Nanobody mutations at a LytTR DNA-binding domain: questions and answers

The target is the DNA-binding domain of a LytTR family transcriptional regulator, a bacterial protein. The site poses a mixed chemical problem. Its helices offer a greasy patch (L58, I61, L62, M63) ringed by positive charge (R51, K54, K65, R66). Beside them lies a strand with I31 and Y35, leading into a loop that holds K33 and N34. A binder must bury grease, answer the positive charges and follow the strand, all at once.

The binder is a nanobody, numbered sequentially along the chain shown. In the starting design, CDR1 and CDR2 bring acids (D32, D52, D54, D55) to the lysines and R51, while F33 and W50 sit near T55. CDR3 runs along the strand and places F112 on the greasy patch.

Structures and outcomes here are all computed, not measured, and any of them could be wrong. Each variant is compared with the running best, the design that later mutations build on.

Target sequence: MSTLEIIAKLTSTFVQTHTSFIINMEHIREIGKNYVRLSNCENIIELPISRKFKTDALTKILMRKRDLF

Starting binder sequence: QVQLVESGGGLVQPGGSLRLSCAASGFTGYIDFSAWFRQAPGKEREGVSWLDSDDGSTTYVDSVKDRFTISRHNANNTVYLQMNMLKPEDTAIYYCAAFITYGSSSGAPGEFYWGQGTQVTVSS

Folding the sequences together gives this model.
């Protein structure tokens, strides 16, 4: 797998929601107006969506949920 | 059941104007975030304009900046896109999308919804 293919796969799966957080969209369990909740094996982790990243993050999540483009 | 219904599309000459409407119904929650997307023939769907109802901020893709204005009337749950100085490159199906929370508190969860689209054609 080339470096370009790896980068494309990461950008299609991950989104930045905060200066400090990049999340895996495959693990989203719940979305609120300023947070996401992610699952791991036995825990739910709540992470913020900061105002700076909100538009881009919600757009990527929205388009992934209806990814028929 | 939640519905987003777009209207206001049509055929217009270059330099003309249209106002798109997106009427949201079938929910008791709050529209937290709304957006307009478009898809031209042979192209991927792209974001056009975004409105965050929490702080009132708006964002636009560079190609429509200063020509398009997104707005919302809270009383009737309708989001608008005013499109001025239209160009043939703006020809597309325009879709509205919204993030609607189903609780009244600041921590309420929500869901994303898409409308079915309205055609805008800019042709001389």
């Amino acid at each position: 797998m080339s470096t370009l293919e790896i980068i494309a796969k990461l950008t299609s799966t991950f989104v930045q929601t905060h200066t400090s957080f990049i999340i895996n969209m495959e693990h989203i369990r719940e979305i609120g107006k300023n947070y996401v909740r992610l699952s791991n094996c036995e825990n739910i982790i709540e992470l913020p969506i900061s105002r700076k990243f909100k538009t881009d993050a919600l757009t990527k999540i929205l388009m992934r949920k209806r990814d028929l483009f | 059941q939640v519905q987003l219904v777009e209207s206001g599309g049509g055929l217009v000459q270059p330099g003309g104007s249209l106002r798109l409407s997106c009427a949201a119904s079938g929910f008791t929650g709050y529209i937290d975030f709304s957006a307009w997307f478009r898809q031209a023939p042979g192209k991927e769907r792209e974001g056009v304009s975004w409105l965050d109802s929490d702080d009132g901020s708006t964002t636009y893709v560079d190609s429509v900046k200063d020509r398009f204005t997104i707005s919302r009337h809270n009383a009737n749950n309708t989001v608008y896109l005013q499109m001025n100085m239209l160009k043939p490159e703006d020809t597309a199906i325009y879709y509205c999308a919204a993030f609607i929370t189903y609780g009244s508190s600041s921590g309420a969860p929500g869901e994303f919804y898409w409308g079915q689209g309205t055609q805008v054609t800019v042709s001389s």

1. Q: Two mutations arrive together. D55->L is in CDR2, where D55 packs against the target's R51 and forms a salt bridge with it. F99->R is in CDR3, where F99 packs on I31, G32 and K33. State whether the pair is favourable or unfavourable for binding.
A: Unfavourable, and by a large margin in the prediction. The running best is still the starting design. The model gives no reliable placement for either new residue. A likely reason is charge: L55 cannot pair with R51, and R99 brings a positive group towards K33. The two effects cannot be separated.

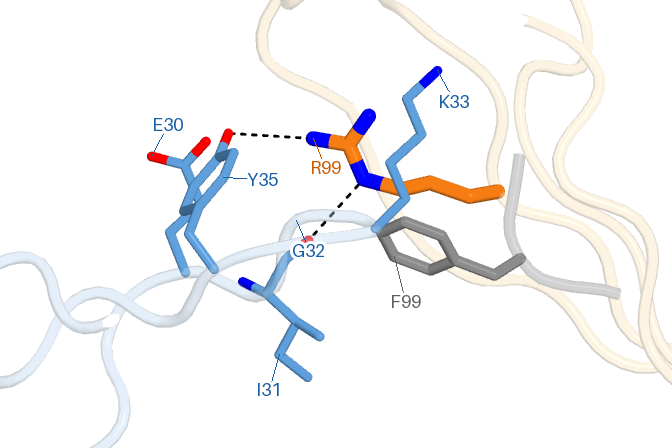
Close-up of F99->R, with the old side chain gray, the new one orange and target residues E30, I31, G32, K33 and Y35 blue. Each close-up shows one of several predicted models, with close polar atoms joined by dashes; the discussion ignores those that don't recur across predictions.

2. Q: D32->P changes CDR1, where D32 packs on the target's K33 and makes a salt bridge with K54. F99->W changes CDR3, where F99 lies on I31, G32 and K33. Is this pair deleterious to binding of the target?
A: Yes, it is predicted to be deleterious, so neither mutation is kept. The new contacts cannot be read with confidence. Proline has no charge to offer K54, which probably contributes, but the share owed to F99->W is unknown.

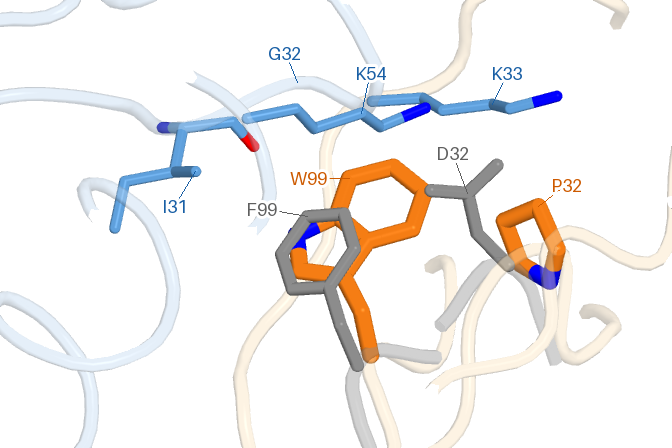
Close-up of F99->W and D32->P, with target residues I31, G32, K33 and K54.

3. Q: D52->E is a single mutation in CDR2. D52 packs on the target's K54 and forms a salt bridge with it, and glutamate keeps the charge on a longer side chain. Is the variant worth pursuing for binding?
A: No, it is predicted to bind worse, and D52 stays. E52 keeps both contacts with K54, and D54 gains packing on K33. However, F33 no longer packs on T55, nor D55 on R51. The extra length may disturb these neighbours.

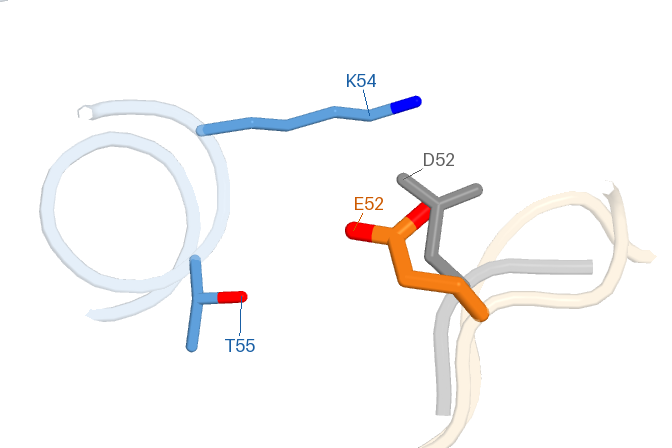
Close-up of D52->E, with target residues K54 and T55.

4. Q: Three mutations come at once. D32->E alters the CDR1 residue that packs on K33 and bridges to K54. D55->S alters the CDR2 partner of R51. F112->D alters the CDR3 residue that packs on I31, L58, I61, L62 and K65 of the target. Choose one label for the set: beneficial, detrimental or neutral.
A: Detrimental, with a large predicted loss, and the running best is unchanged. None of the three new side chains has a trustworthy position. F112->D is a natural suspect, since it puts a charge where the target is mostly greasy, but nothing here isolates it.

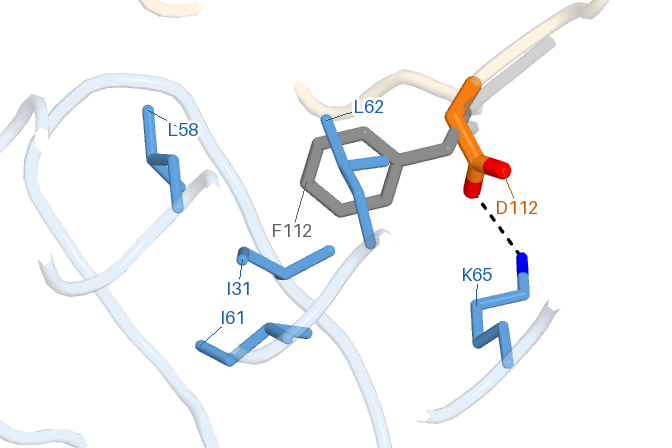
Close-up of F112->D, with target residues I31, L58, I61, L62 and K65.

5. Q: W50->L is a single mutation in CDR2. W50 packs on the target's T55 and hydrogen-bonds to T59. State whether it is favourable or unfavourable for binding.
A: Unfavourable, according to the prediction, so W50 remains. The modelled contacts of L50 are too uncertain to describe. Leucine is smaller than tryptophan and its side chain cannot hydrogen-bond, so it probably cannot replace what W50 gives the two threonines.

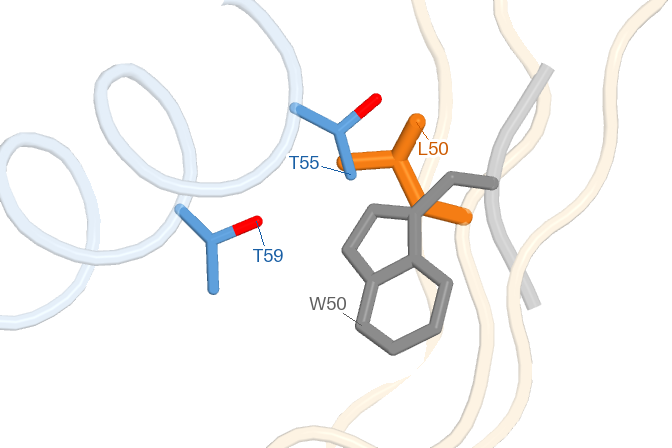
Close-up of W50->L, with target residues T55 and T59.

6. Q: D55->W replaces the acid that packs on and bridges to the target's R51. G107->F changes a CDR3 residue whose backbone hydrogen-bonds to Y35. Is this pair deleterious to binding?
A: No; it is predicted to be advantageous, and both mutations enter the running best. W55 still packs on R51 without the salt bridge, and F107 keeps its backbone bond to Y35. T101 now packs on K33, and A108 pairs with K33 backbone to backbone, while D32 loses its packing there. A broad aromatic ring can sit well against arginine, which may help, though the two mutations share the credit.

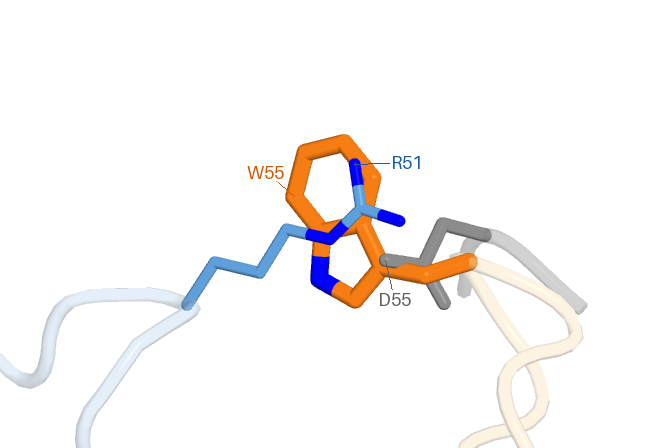
Close-up of D55->W, with target residue R51.

7. Q: Three mutations are made on the updated running best. D32->E changes the salt-bridge partner of K54. D54->Y changes a CDR2 acid that packs on K33 and bridges to it. S104->Q changes a CDR3 residue that only grazes K33. Is the variant worth pursuing for binding?
A: No, it is predicted to bind much worse, and all three are dropped. E32 and Y54 both pack on K33, but the salt bridges of D32 and D54 are gone, and Q104 has no lasting contact. Losing paired charge beside two lysines is a plausible cause, although the mutations are not separated.

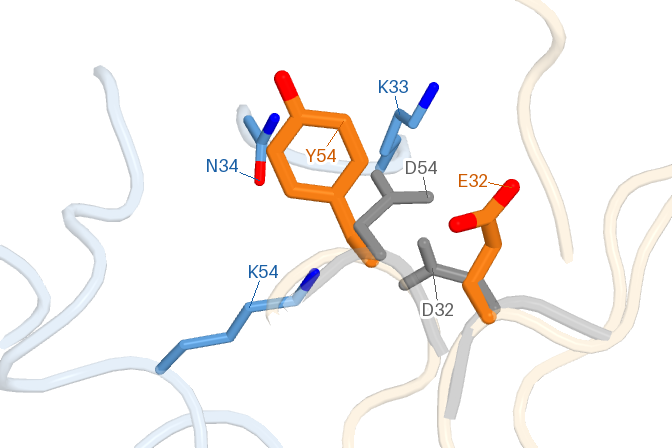
Close-up of D32->E and D54->Y, with target residues K33, N34 and K54.

8. Q: F112->L is a single mutation in CDR3. F112 spreads over the target's I31, L58, I61, L62 and K65. Choose one label: beneficial, detrimental or neutral.
A: Beneficial, in the prediction, and L112 joins the running best. L112 itself packs on only I61 and L62, while F99 gains packing on L58 and D52 loses its salt bridge with K54. The contact changes do not fully explain the gain. Perhaps the smaller greasy side chain leaves F99 more room.

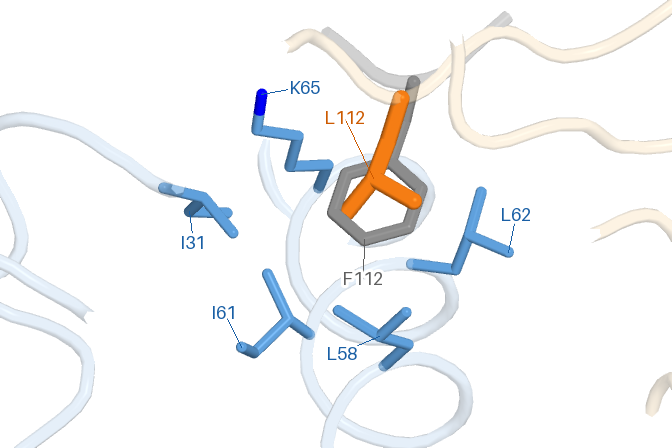
Close-up of F112->L, with target residues I31, L58, I61, L62 and K65.

9. Q: S57->T is a single mutation in CDR2, at a residue with no lasting contact with the target. State whether it is favourable or unfavourable for binding.
A: Neither; the prediction is roughly neutral, so S57 stays. T57 does hydrogen-bond to R51, and the backbone of L112 gains a bond to K65. Why these additions bring no clear benefit is not evident from the contacts.

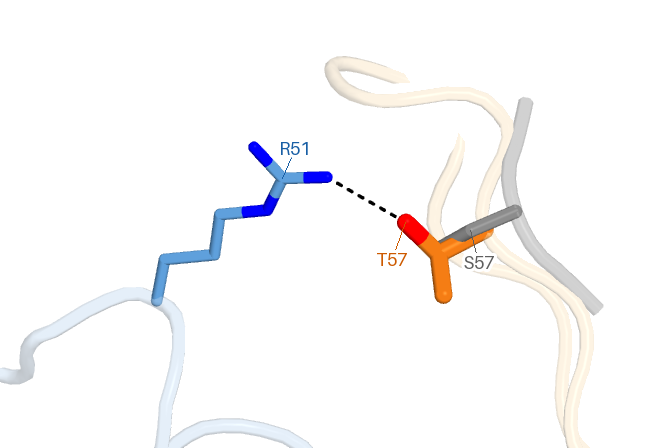
Close-up of S57->T, with target residue R51.

10. Q: Three mutations are combined. F33->W is in CDR1, where F33 packs on the target's T55 and L58. D52->E is in CDR2, where D52 now makes only slight contact with K54. S57->T is also in CDR2, where S57 has no steady contact. Is this set deleterious to binding?
A: No; it is predicted to be advantageous, and all three are carried forward. W33 hydrogen-bonds to T55 and packs on L58 and L62, E52 hydrogen-bonds to T55, and T57 does so to R51. The backbone of L112 also bonds to K65. Tryptophan joins a large greasy surface to a polar group, which may suit this mixed spot. Still, the gain belongs to the set: D52->E alone looks unfavourable in the starting design, and S57->T alone looks neutral.

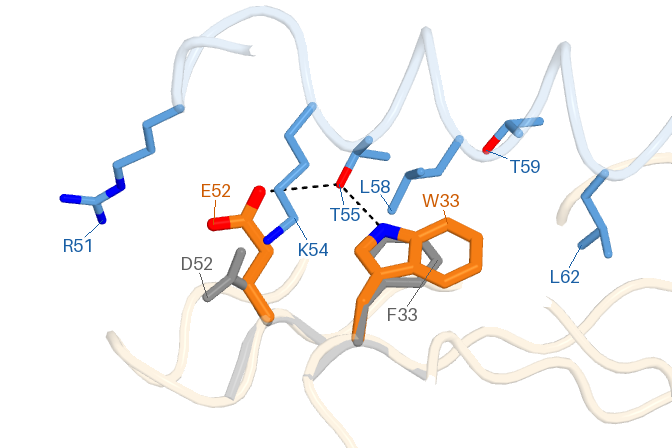
Close-up of F33->W and D52->E, with target residues R51, K54, T55, L58, T59 and L62.

11. Q: W55->Y is a single mutation in CDR2, swapping one aromatic residue for another where W55 packs on the target's R51. Is the variant worth pursuing for binding?
A: Not for binding; it is predicted to be about unchanged, and W55 is retained. Y55 also packs on R51. An aromatic ring of either kind seems to serve here.

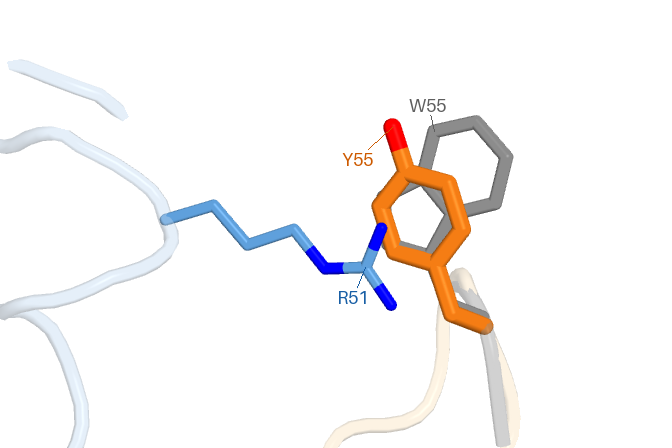
Close-up of W55->Y, with target residue R51.

12. Q: T57->I is in CDR2, where T57 hydrogen-bonds to the target's R51. S106->I is in CDR3, where the backbone of S106 hydrogen-bonds to N34. Choose one label for the pair: beneficial, detrimental or neutral.
A: Detrimental, with a large predicted drop, and the running best holds. The model does not settle on contacts for either isoleucine. I57 has no hydroxyl to bond with R51, which may matter, but the pair leaves the main cause open.

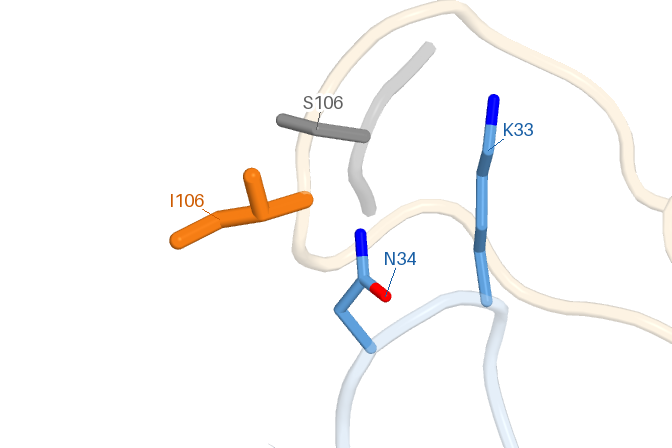
Close-up of S106->I, with target residues K33 and N34.

13. Q: D32->E is tested by itself in CDR1. D32 now packs on the target's K33 and forms salt bridges with both K33 and K54. State whether the mutation is favourable or unfavourable for binding.
A: Unfavourable, and strongly so in the prediction, so D32 stays. E32 keeps its packing and salt bridge with K33 but loses the bridge to K54. Both side chains carry the same charge, so the longer one probably fits less well between the two lysines.

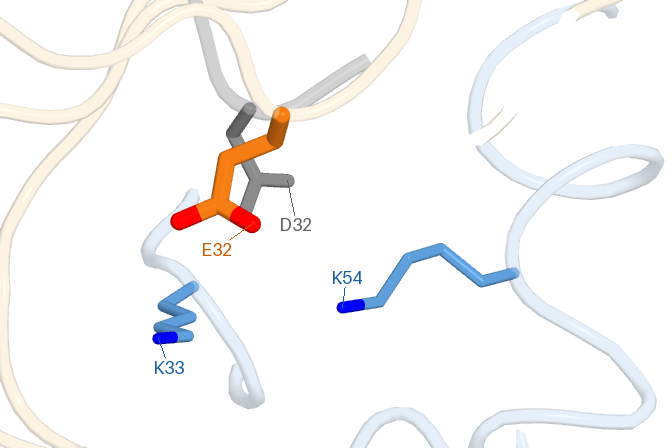
Close-up of D32->E, with target residues K33 and K54.

14. Q: T57->I removes the threonine that hydrogen-bonds to R51. L112->N replaces the leucine that packs on L58, I61 and L62 and bonds to K65 through its backbone. Y113->D replaces a CDR3 tyrosine that just brushes L62. Is this set deleterious to binding of the target?
A: Yes, and the predicted loss is large; none of it is kept. The binder shifts on the target. I57 packs on R51, but N112 and D113 make only slight contact with R66. Y30 gains a hydrogen bond to K33, while D32 loses its salt bridge there and the backbones of S106 and A108 lose their bonds to N34 and K33. Polar N112 is probably a poor match for the greasy patch, though its share is not isolated.

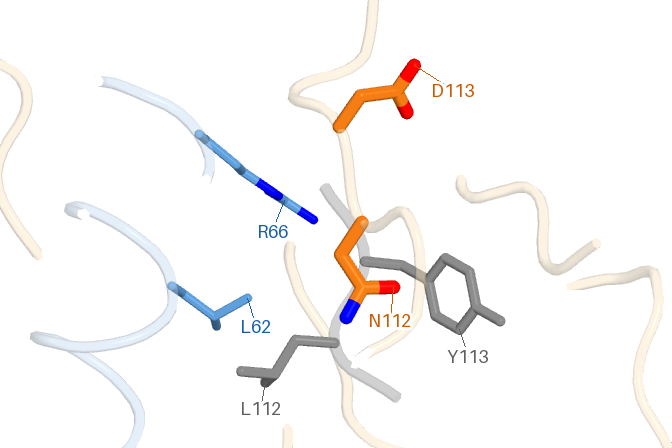
Close-up of L112->N and Y113->D, with the old binder laid onto the new pose and target residues L62 and R66.

15. Q: D32->K reverses the charge of the CDR1 residue that bridges to K33 and K54. D54->E lengthens the CDR2 acid that bridges to K33. S106->D changes the CDR3 residue whose backbone bonds to N34. Is the variant worth pursuing for binding?
A: No, it is predicted to bind far worse, and the running best is untouched. The new side chains have no dependable placement. K32 would face two target lysines, so repulsion is a likely contributor, while the parts played by E54 and D106 stay unknown.

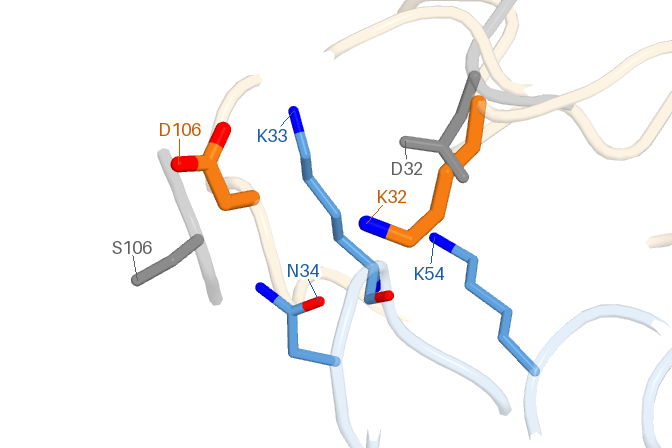
Close-up of S106->D and D32->K, with the variant laid onto the earlier design's pose and target residues K33, N34 and K54.

16. Q: Two CDR3 mutations are paired. F99->W alters a residue that packs on the target's I31, G32 and L58. G110->A alters one that pairs with I31, backbone to backbone. Choose one label: beneficial, detrimental or neutral.
A: Detrimental, by a wide predicted margin, so F99 and G110 stay. No firm contacts can be assigned to W99 or A110. Both mutations add bulk close to the strand, and crowding is a reasonable guess, but not one that the model shows.

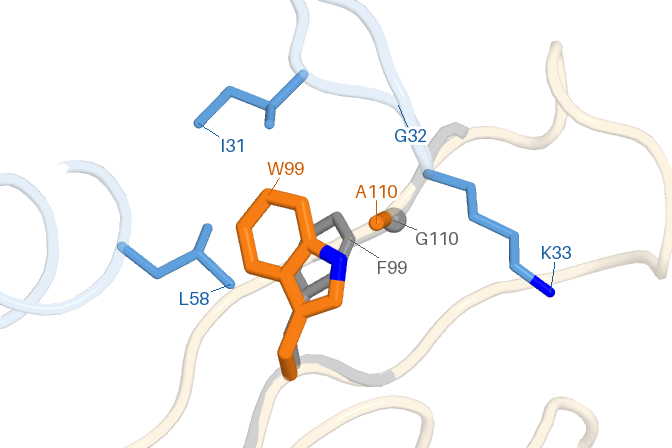
Close-up of F99->W and G110->A, with target residues I31, G32, K33 and L58.

17. Q: W33->S changes the CDR1 tryptophan that bonds to T55 and packs on L58 and L62. A108->P changes a CDR3 residue paired with K33, backbone to backbone. L112->T changes the leucine on L58, I61 and L62. State whether the set is favourable or unfavourable for binding.
A: Unfavourable, with a large predicted loss, and none of the three is adopted. Their new contacts are not resolved. S33 and T112 both give up greasy surface facing the helices, which may explain part of the loss; the effect of P108 cannot be told apart.

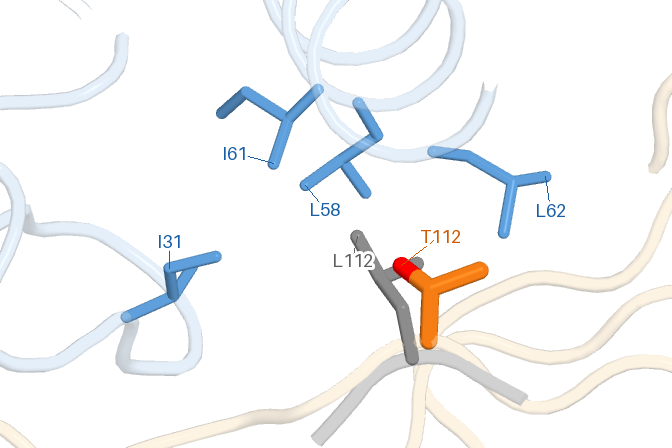
Close-up of L112->T, with the variant laid onto the earlier design's pose and target residues I31, L58, I61 and L62.

The overall best is therefore the design reached with F33->W, D52->E and S57->T, which also carries D55->W, G107->F and F112->L. It is predicted to bind far better than the starting design.

Final binder sequence: QVQLVESGGGLVQPGGSLRLSCAASGFTGYIDWSAWFRQAPGKEREGVSWLESDWGTTTYVDSVKDRFTISRHNANNTVYLQMNMLKPEDTAIYYCAAFITYGSSSFAPGELYWGQGTQVTVSS

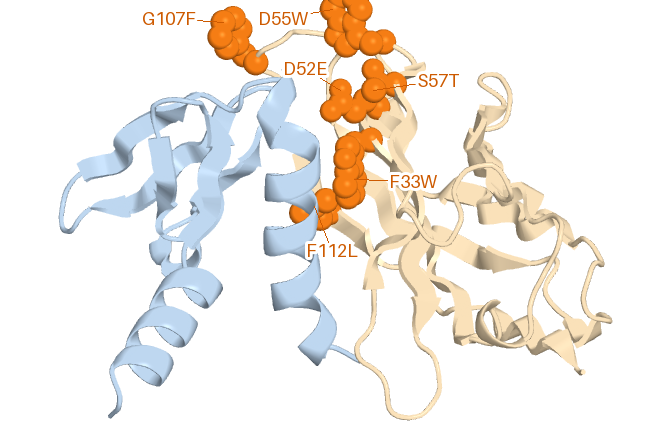
The whole final complex, with the target pale blue, the binder pale orange and the side chains that differ from the start shown as orange spheres.

What does this target want from a binder? The predictions favor a short acid at position 32, within reach of K33 and K54. Even glutamate alone costs a lot there, and every other change at 32 sits in a losing set. D54 also bridges to K33 and is best kept, though its replacements are tested only in company.

Facing R51, position 55 favors an aromatic side chain: tryptophan and tyrosine look equal, while leucine and serine appear only in losing sets. Threonine at 57 can add a hydrogen bond to R51, but alone it brings no clear gain.

Over the helices, position 50 wants tryptophan, beside T55 and T59. Position 33 does well with a large aromatic on L58, and tryptophan comes with a winning set. Position 112 wants a greasy side chain of moderate size: leucine beats phenylalanine, and the polar or charged replacements all fall in losing sets. Glutamate at 52 depends on its surroundings, losing alone and winning in company.

Along the strand, CDR3 is best left able to keep its backbone bonds to I31, K33, N34 and Y35, with phenylalanine at 99. Avoid positive charge near the lysines, polar groups on the greasy patch, and casual changes at 99, 106, 108 and 110, where the evidence is unfavourable but always shared with other mutations.